# Fitting a nanobody to a Bacillus phage protein

How do you grip a surface that is oily in the middle and charged around the edges? That is the problem posed by this site on an HK97-gp10 family putative phage morphogenesis protein from Bacillus toyonensis. Its helices and loops present nonpolar side chains with lysine, arginine and glutamate close by, so a binder must cover the former without stranding the latter.

The target sequence: MGRGSFRIKMNGQKKLALKFRNMTAETNRKVKESTRKHTYMMEREAKIMAPYDTGHLKRSIHSSFHNGGLTGIVTVGAFYGVYLEFGTRYMRPQPFLFPSFLIAKAAYLRDLESIIRRIDD

The starting nanobody: EVQLVESGGGLVQAGGSLRLSCAASGSTFSTSYVGWYRQAPGKQRVVVASISPDGSAAYSNSVKGRFTISRDNAKNTVYLQMNSLKPEDTAVYYCWLITEGEELYWGQGTQVTVSS

Modelled complex:
């Protein structure tokens, strides 16, 4: 674990692993676009939910893309972000990233299912 | 499979209070994340509050300190207590639920109007 940082991945490959091997270039591009869209959605909502007192936490939330764009990651770079998300023995959790991830993931998986219907027939 | 019905919206003067309720029918409320979004006229739907299955709550900065989310697992109901209401809180409020299986459900919304 980095210094105060933590991250969550937007990754459809696990659910689609077998079908990815047969994807056309167009389908692959659509999956990458959906990954980008929903990763940025997660980042935006996490920023809305993040405690805002200093702005430092909000500014430390950022998206990055990996595996050619098939994986999106939202990272919280501020040192104290992990304590806000998960709490301590003295502080109740204030989860701001994980709920945003769940909502974005649900929308992403629905989008991927729509794209998959076009792979083969 | 899950249906969500919001209630408790209405017209209220600035500084006033309202309590929204969202009753879930069907299955797995106690293991679900639940919460509220709102959509002001001409704007995108934005997150307001969430509460995890274990009761851990989070709030958007615009409502923190004024709104309280809570859940009653015996009644399959999530609540949003809204105090110190402002005209900018005027919106349609939507309940949402994400099951343990990661299925997302939305309610149809309840109107909250805060007059100055």
């Amino acid at each position: 674990m980095g210094r105060g940082s933590f991250r969550i991945k937007m990754n459809g490959q696990k659910k689609l692993a077998l079908k990815f091997r047969n994807m056309t270039a167009e389908t692959n591009r659509k999956v990458k676009e959906s990954t980008r869209k929903h990763t940025y959605m997660m980042e935006r909502e996490a920023k809305i939910m993040a405690p805002y007192d200093t702005g430092h936490l909000k500014r430390s939330i950022h998206s990055s893309f990996h595996n050619g764009g098939l994986t999106g990651i939202v990272t919280v770079g501020a040192f104290y972000g992990v304590y806000l998300e998960f709490g301590t023995r003295y502080m109740r959790p204030q989860p701001f990233l994980f709920p945003s991830f769940l909502i974005a993931k649900a929308a992403y998986l629905r989008d991927l299912e729509s794209i998959i219907r076009r792979i083969d027939d | 499979e899950v249906q969500l019905v919001e209630s408790g919206g209405g017209l209220v003067q600035a500084g006033g209070s309202l309590r929204l309720s969202c009753a879930a029918s069907g299955s797995t409320f106690s293991t679900s994340y639940v919460g509220w979004y709102r959509q002001a006229p001409g704007k995108q739907r934005v997150v307001v509050a969430s509460i995890s299955p274990d009761g851990s709550a989070a709030y958007s900065n615009s409502v923190k300190g004024r709104f309280t989310i809570s859940r009653d697992n015996a009644k399959n109901t999530v609540y949003l207590q809204m105090n110190s209401l402002k005209p900018e809180d005027t919106a349609v409020y939507y309940c949402w639920l994400i099951t343990e299986g990661e299925e997302l459900y939305w309610g149809q919304g309840t109107q909250v109007t805060v007059s100055s």

Residues are numbered sequentially along each chain, without an antibody numbering scheme. Every structure and effect here comes from computer prediction, and none has been measured. Each round alters the template, meaning the best design so far.

## CDR1, CDR2 and the target's prolines

What do Tyr33Met and Tyr59Phe do to the starting nanobody?

Prediction: It ranks far lower. The template's Tyr33 lies against target Phe98 and Leu102, while its Tyr59 only grazes target Met49. Losing the ring at 33 could be costly, but the variant cannot be placed reliably, leaving the cause open.

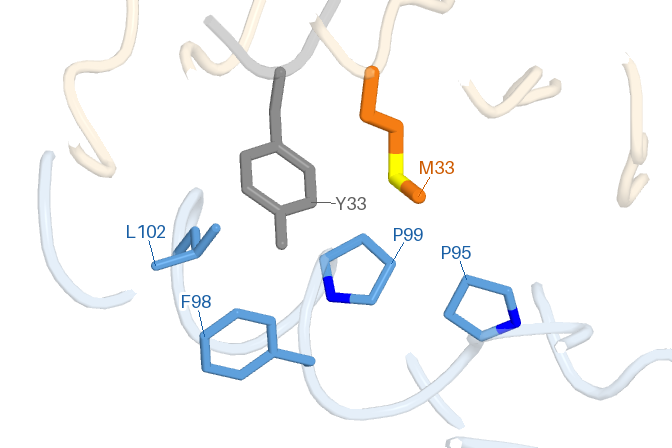
Tyr33Met near target Phe98 and Leu102, with the old side chain gray, the new one orange and target residues blue. Throughout, dashed lines are the polar contacts of just the one model drawn; the discussion ignores those that don't recur across predictions.

How does the binder fare with Ser56Val and Ala58Ser?

Prediction: It ranks higher and becomes the template. Val56 keeps serine's contact with target Pro95, using a more nonpolar surface. Ser58 hydrogen-bonds to that proline's backbone, which alanine's side chain cannot do. Either could explain the gain, which comes despite binder Ser50 slipping from target Pro99.

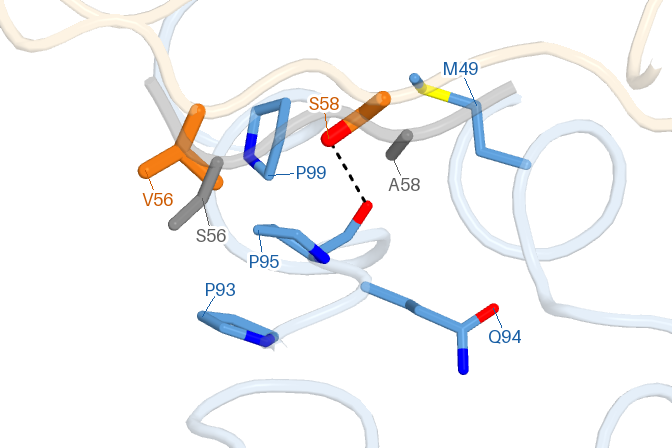
Ser56Val and Ala58Ser near target Met49, Pro95 and Pro99.

What about Tyr33Trp with Ser58Arg?

Prediction: A much weaker binder is expected, with no dependable placement. Both side chains grow, and Ser58's hydroxyl disappears. Crowding at either position is plausible.

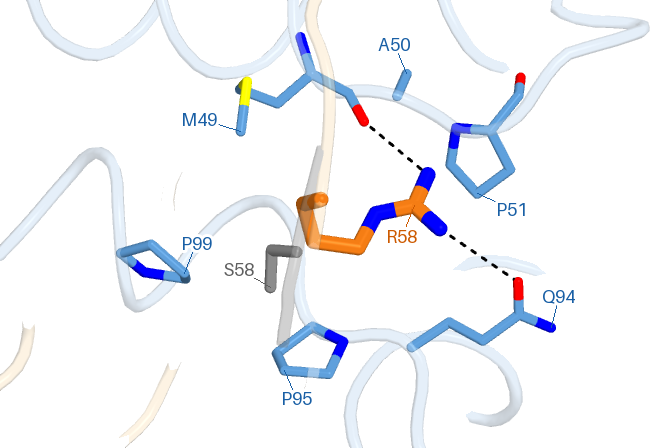
Ser58Arg near target Met49, Gln94 and Pro95.

How do Tyr59Phe and Leu104Lys affect binding?

Prediction: They are expected to weaken it greatly. Binder Leu104, in CDR3, rests on target Ala106, and lysine may bring an unwelcome charge near target Arg110. However, the binding geometry is unresolved, and Tyr59Phe also featured in the first round's drop.

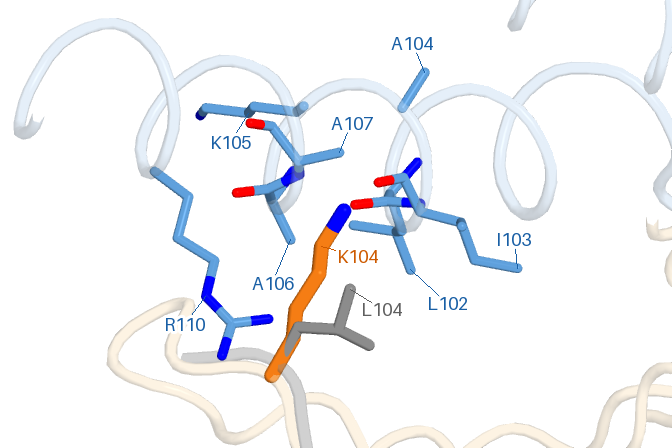
Leu104Lys overlaid on the template's pose, near target Ala106 and Arg110.

What follows from Ser50Leu and Ser58Thr?

Prediction: The design ranks lower. Leu50 reaches target Pro99, while Thr58 keeps the backbone hydrogen bond and adds contact with target Met49 and Pro99. Binder Ile98 also gains target Ala106. These added contacts do not explain the decline.

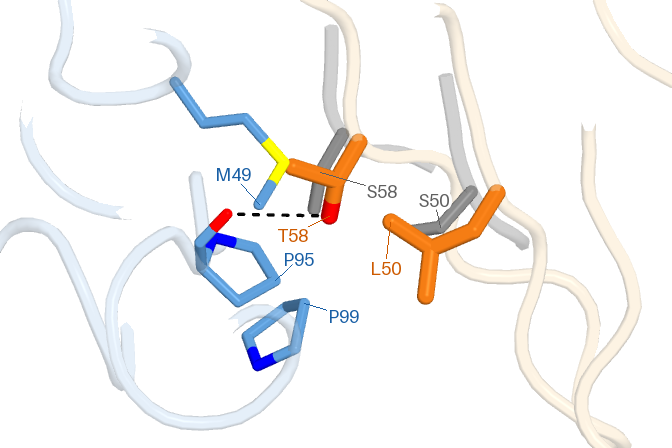
Ser50Leu and Ser58Thr beside target Met49, Pro95 and Pro99.

## CDR3, its neighbors and the target helix

Where do Val56Phe and Glu102Asp leave the design?

Prediction: Predicted affinity is lower. Phe56 trades target Pro95 for Arg92 and Pro93. The shorter Asp102 keeps the salt bridge to target Lys105 and adds another to Lys15, but loses target Leu109. The lost nonpolar contacts may outweigh the extra charge pairing.

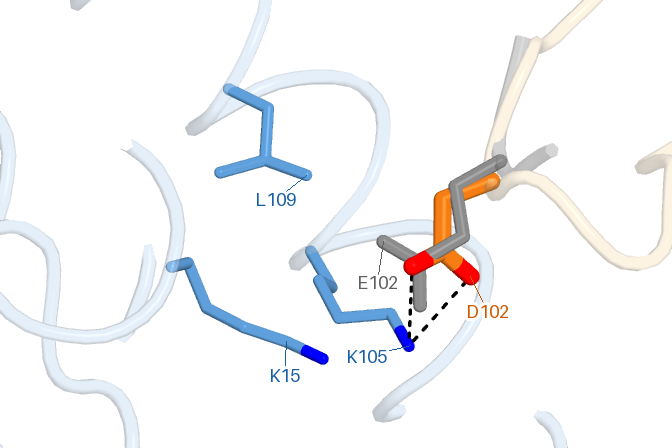
Glu102Asp with target Lys15, Lys105 and Leu109.

What happens with Tyr33Ile and Ile98Val?

Prediction: The pair is predicted to be very harmful, and the complex is too uncertain to read. The template's Tyr33 and Ile98 together cover target Phe98, Leu102 and Ile103. Shrinking both may leave this oily patch poorly covered.

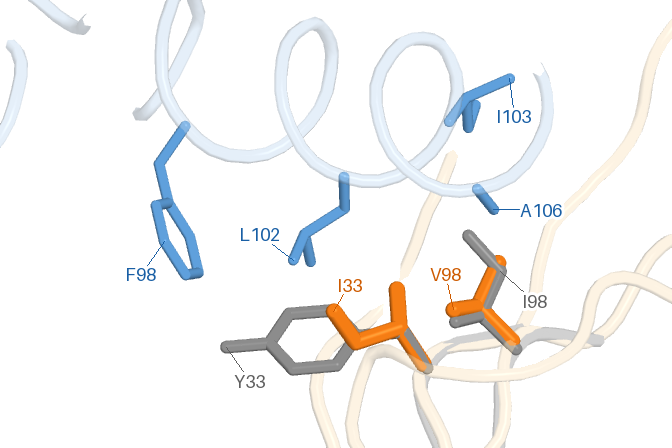
Tyr33Ile and Ile98Val overlaid on the template's pose, near target Phe98, Leu102 and Ile103.

How about Tyr33Lys and Leu104Trp?

Prediction: This variant ranks far lower and has no reliable orientation. Lysine puts a charge where tyrosine meets nonpolar target residues, and tryptophan may be too bulky against target Ala106.

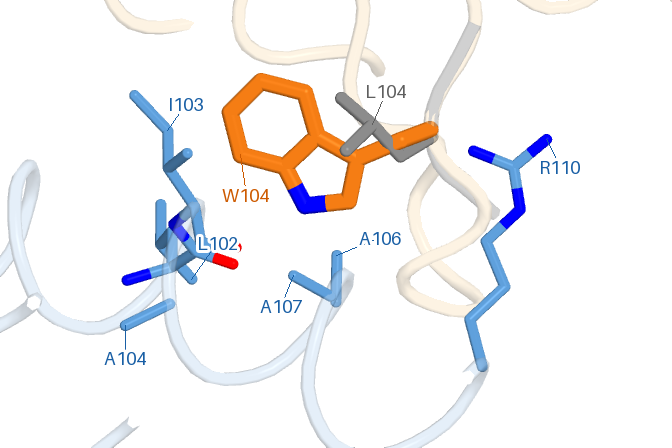
Leu104Trp overlaid on the template's pose, near target Ile103, Ala106 and Arg110.

What is the effect of Ser50Val and Glu102Tyr?

Prediction: A stronger binder is expected, and both changes enter the template. Val50 settles against target Pro99, which serine only brushed. Tyr102 gives up the salt bridge but still contacts target Lys105 and Leu109, adding target Leu102. Binder Ile98 picks up target Ala106. Broader nonpolar coverage may more than repay the lost charge pair.

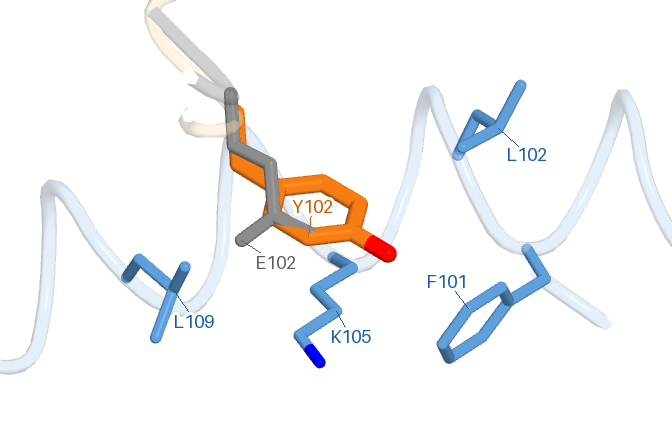
Glu102Tyr with target Leu102, Lys105 and Leu109.

What do Trp96Ile and Tyr102Ile bring?

Prediction: Predicted affinity is higher, and both are carried forward. Ile96 maintains contact with target Ile103 using less bulk. Ile102 keeps target Lys105 and Leu109 and swaps target Leu102 for Ala106, which binder Ile98 releases. Compact side chains may fit this helix more closely, though neither change is tested alone.

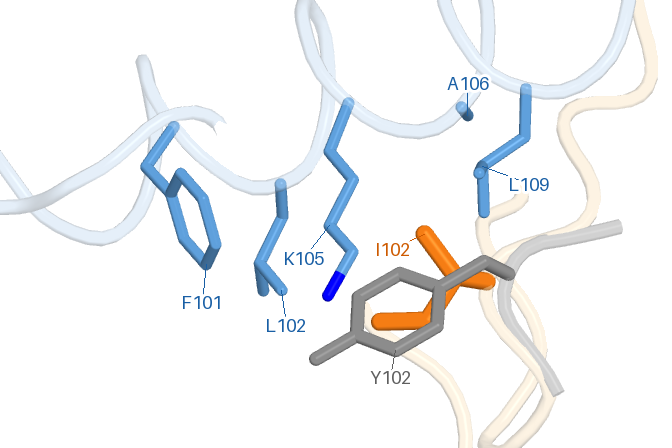
Tyr102Ile beside target Lys105, Ala106 and Leu109.

How do Gly101Asn and Ile102Tyr compare?

Prediction: They are predicted to be harmless, with no clear gain, so the template stays. Binder position 101 has no lasting target contact either way. Tyr102 keeps isoleucine's partners and adds target Leu102. The tie hints that Trp96Ile mattered in the previous round, though Asn101 clouds the comparison.

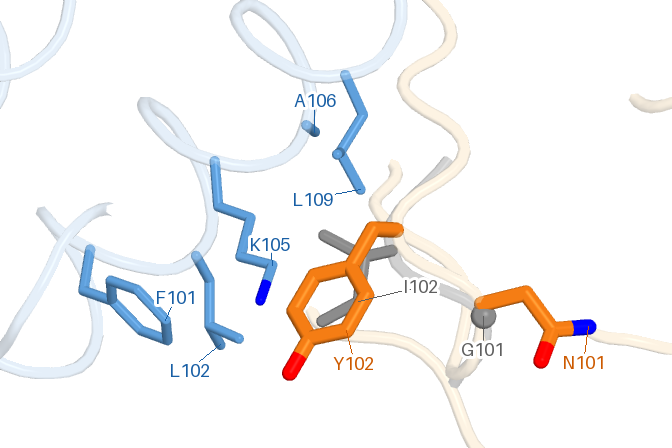
Gly101Asn and Ile102Tyr near target Leu102, Lys105 and Leu109.

What comes of Tyr33Val and Leu104Phe?

Prediction: Binding is predicted to weaken sharply, with no trustworthy arrangement of the chains. The template's Leu104 touches target Ala106 and now also hydrogen-bonds through its backbone to target Arg110. A rigid ring might disturb that fit, while Val33 may fall short of target Phe98.

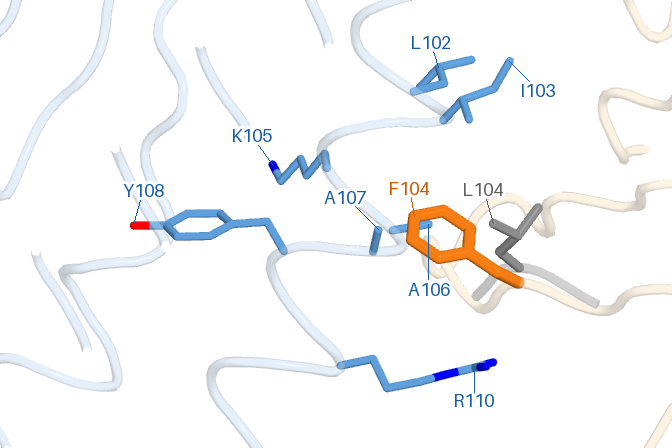
Leu104Phe overlaid on the template's pose, near target Ala106 and Arg110.

And Ile102Leu with Glu103Ser?

Prediction: The ranking is essentially unchanged, and neither is adopted. Binder Leu102 holds target Lys105 and Leu109 but loses Ala106, while binder Leu104 gains target Ala107. Binder Glu103 only skims target Ala106 and serine makes no steady contact, so that position seems peripheral.

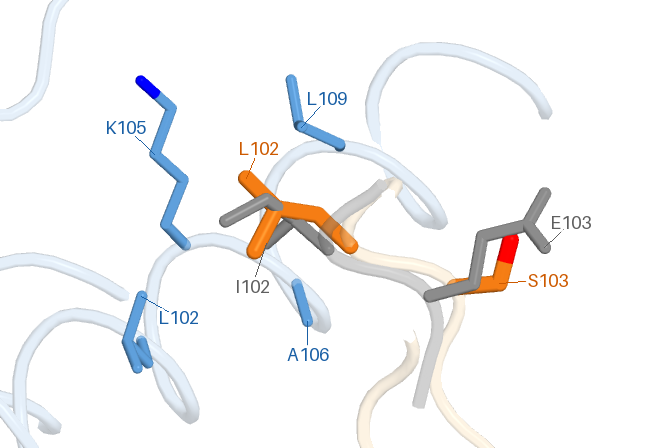
Ile102Leu and Glu103Ser near target Lys105, Ala106 and Leu109.

How does the design respond to Ile98Met and Leu104Arg?

Prediction: It ranks much lower, and its position on the target is unclear. Flexible methionine may fit target Leu102 and Ile103 less snugly than isoleucine does, and arginine could be repelled by target Arg110.

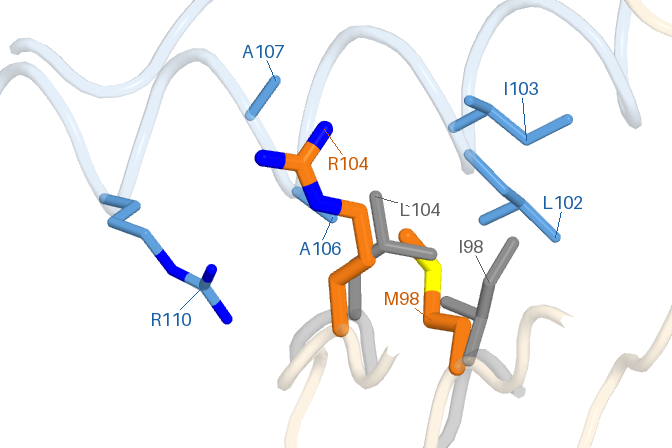
Ile98Met and Leu104Arg overlaid on the template's pose, near target Ile103, Ala106 and Arg110.

What do Tyr33Arg and Leu104Asp do?

Prediction: Predicted affinity is far lower, and no credible complex emerges. Both put charges at nonpolar contacts. Aspartate might have paired with target Arg110, yet acidic, basic and aromatic replacements for binder Leu104 all accompany large drops. Leucine's shape and oiliness may both matter.

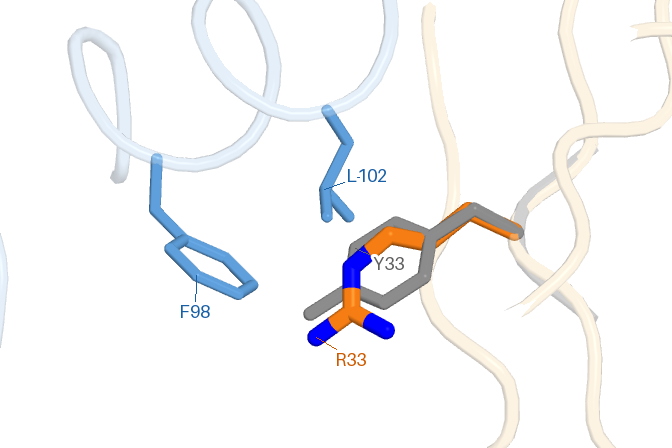
Tyr33Arg overlaid on the template's pose, beside target Phe98 and Leu102.

## CDR2 and the Pro95 loop

What is the result of Val56Tyr and Ala57Leu?

Prediction: The design ranks about level, so the template stands. Tyr56 reaches target Arg92 and Pro93 but, unlike the earlier phenylalanine, retains Pro95, which may explain why it is tolerated. Leu57, like alanine, makes only glancing contact with the target loop.

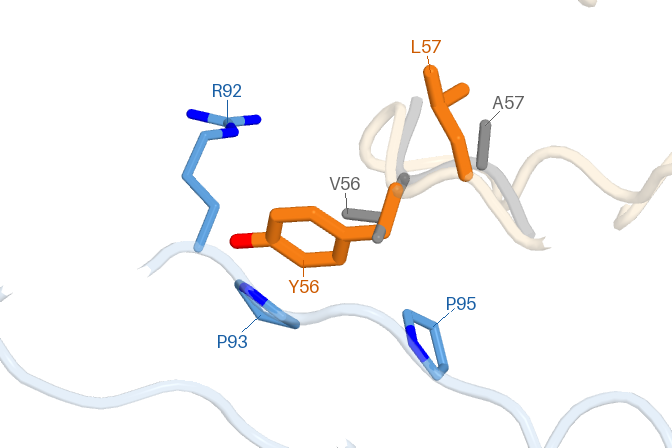
Val56Tyr and Ala57Leu with target Arg92, Pro93 and Pro95.

Where do Ser58Asn and Ile102His rank?

Prediction: They rank far below the template, without a settled binding mode. Asparagine may not reproduce serine's hydrogen bond to target Pro95, and histidine is a more polar partner for target Ala106 and Leu109. Either could be responsible.

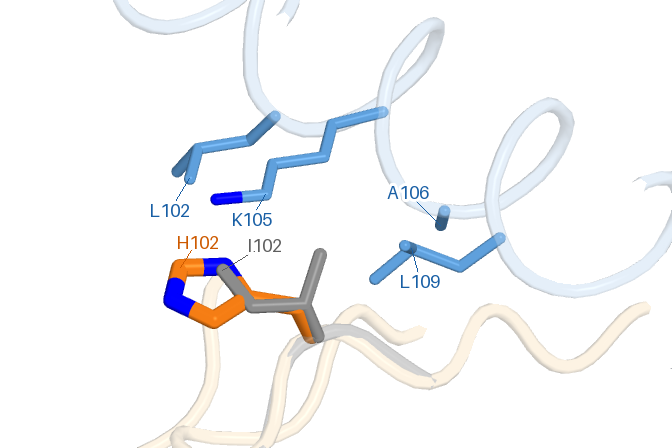
Ile102His overlaid on the template's pose, near target Lys105, Ala106 and Leu109.

What happens when Val56Tyr is paired with Ser58Trp?

Prediction: The combination is predicted to be very harmful. Since Tyr56 is tolerated alongside Leu57, suspicion falls on Trp58, which replaces a small hydrogen-bonding group with a large ring system. The variant's placement is too doubtful to confirm a clash.

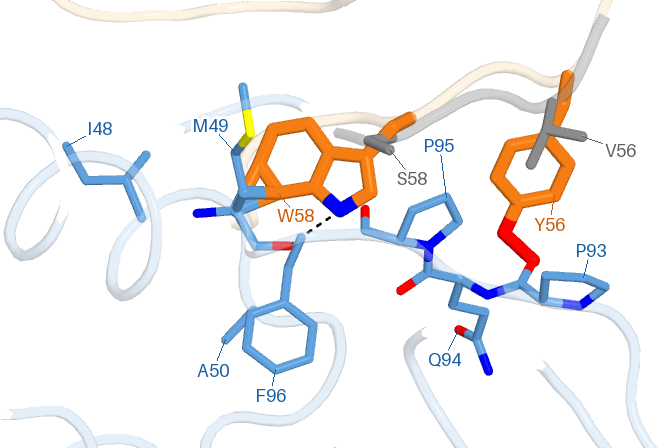
Val56Tyr and Ser58Trp near target Met49, Pro93 and Pro95.

## The whole interface

The best design carries Ser50Val, Ser56Val, Ala58Ser, Trp96Ile and Glu102Ile. It ranks far above the start, with moderate confidence in its predicted interface.

Its sequence: EVQLVESGGGLVQAGGSLRLSCAASGSTFSTSYVGWYRQAPGKQRVVVAVISPDGVASYSNSVKGRFTISRDNAKNTVYLQMNSLKPEDTAVYYCILITEGIELYWGQGTQVTVSS

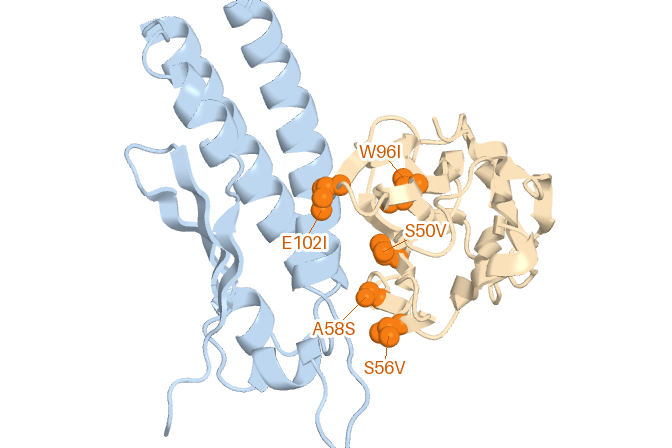
The final complex, with the target pale blue, the binder pale orange and side chains that differ from the start as orange spheres.

Since changes always come in pairs, preferences at single positions remain inferences. The predictions favor nonpolar coverage of the target helix: binder Tyr33 on target Phe98 and Leu102, binder Ile96 and Ile98 on target Ile103, and binder Leu104 on target Ala106. Binder position 102 suits isoleucine, leucine or tyrosine against target Lys105 and Leu109, with no apparent need for a salt bridge.

In CDR2, they favor valine at 50 against target Pro99, a side chain at 56 that stays on target Pro95, and a small serine at 58 bonding to that proline's backbone. The framework contributes too, though these contacts go untested: binder Tyr37 hydrogen-bonds to target Glu45, binder Val47 covers target Ile48 and Met49, and binder Asn61 bonds to the backbone of target Ile48 and Ala50.

The predictions argue against replacing binder Tyr33 or Leu104, especially with charged residues, and against enlarging Ser58. They also suggest caution with Tyr59 and Ile98. Extra contacts alone do not ensure a higher rank, and compact side chains that fit appear to serve this target well.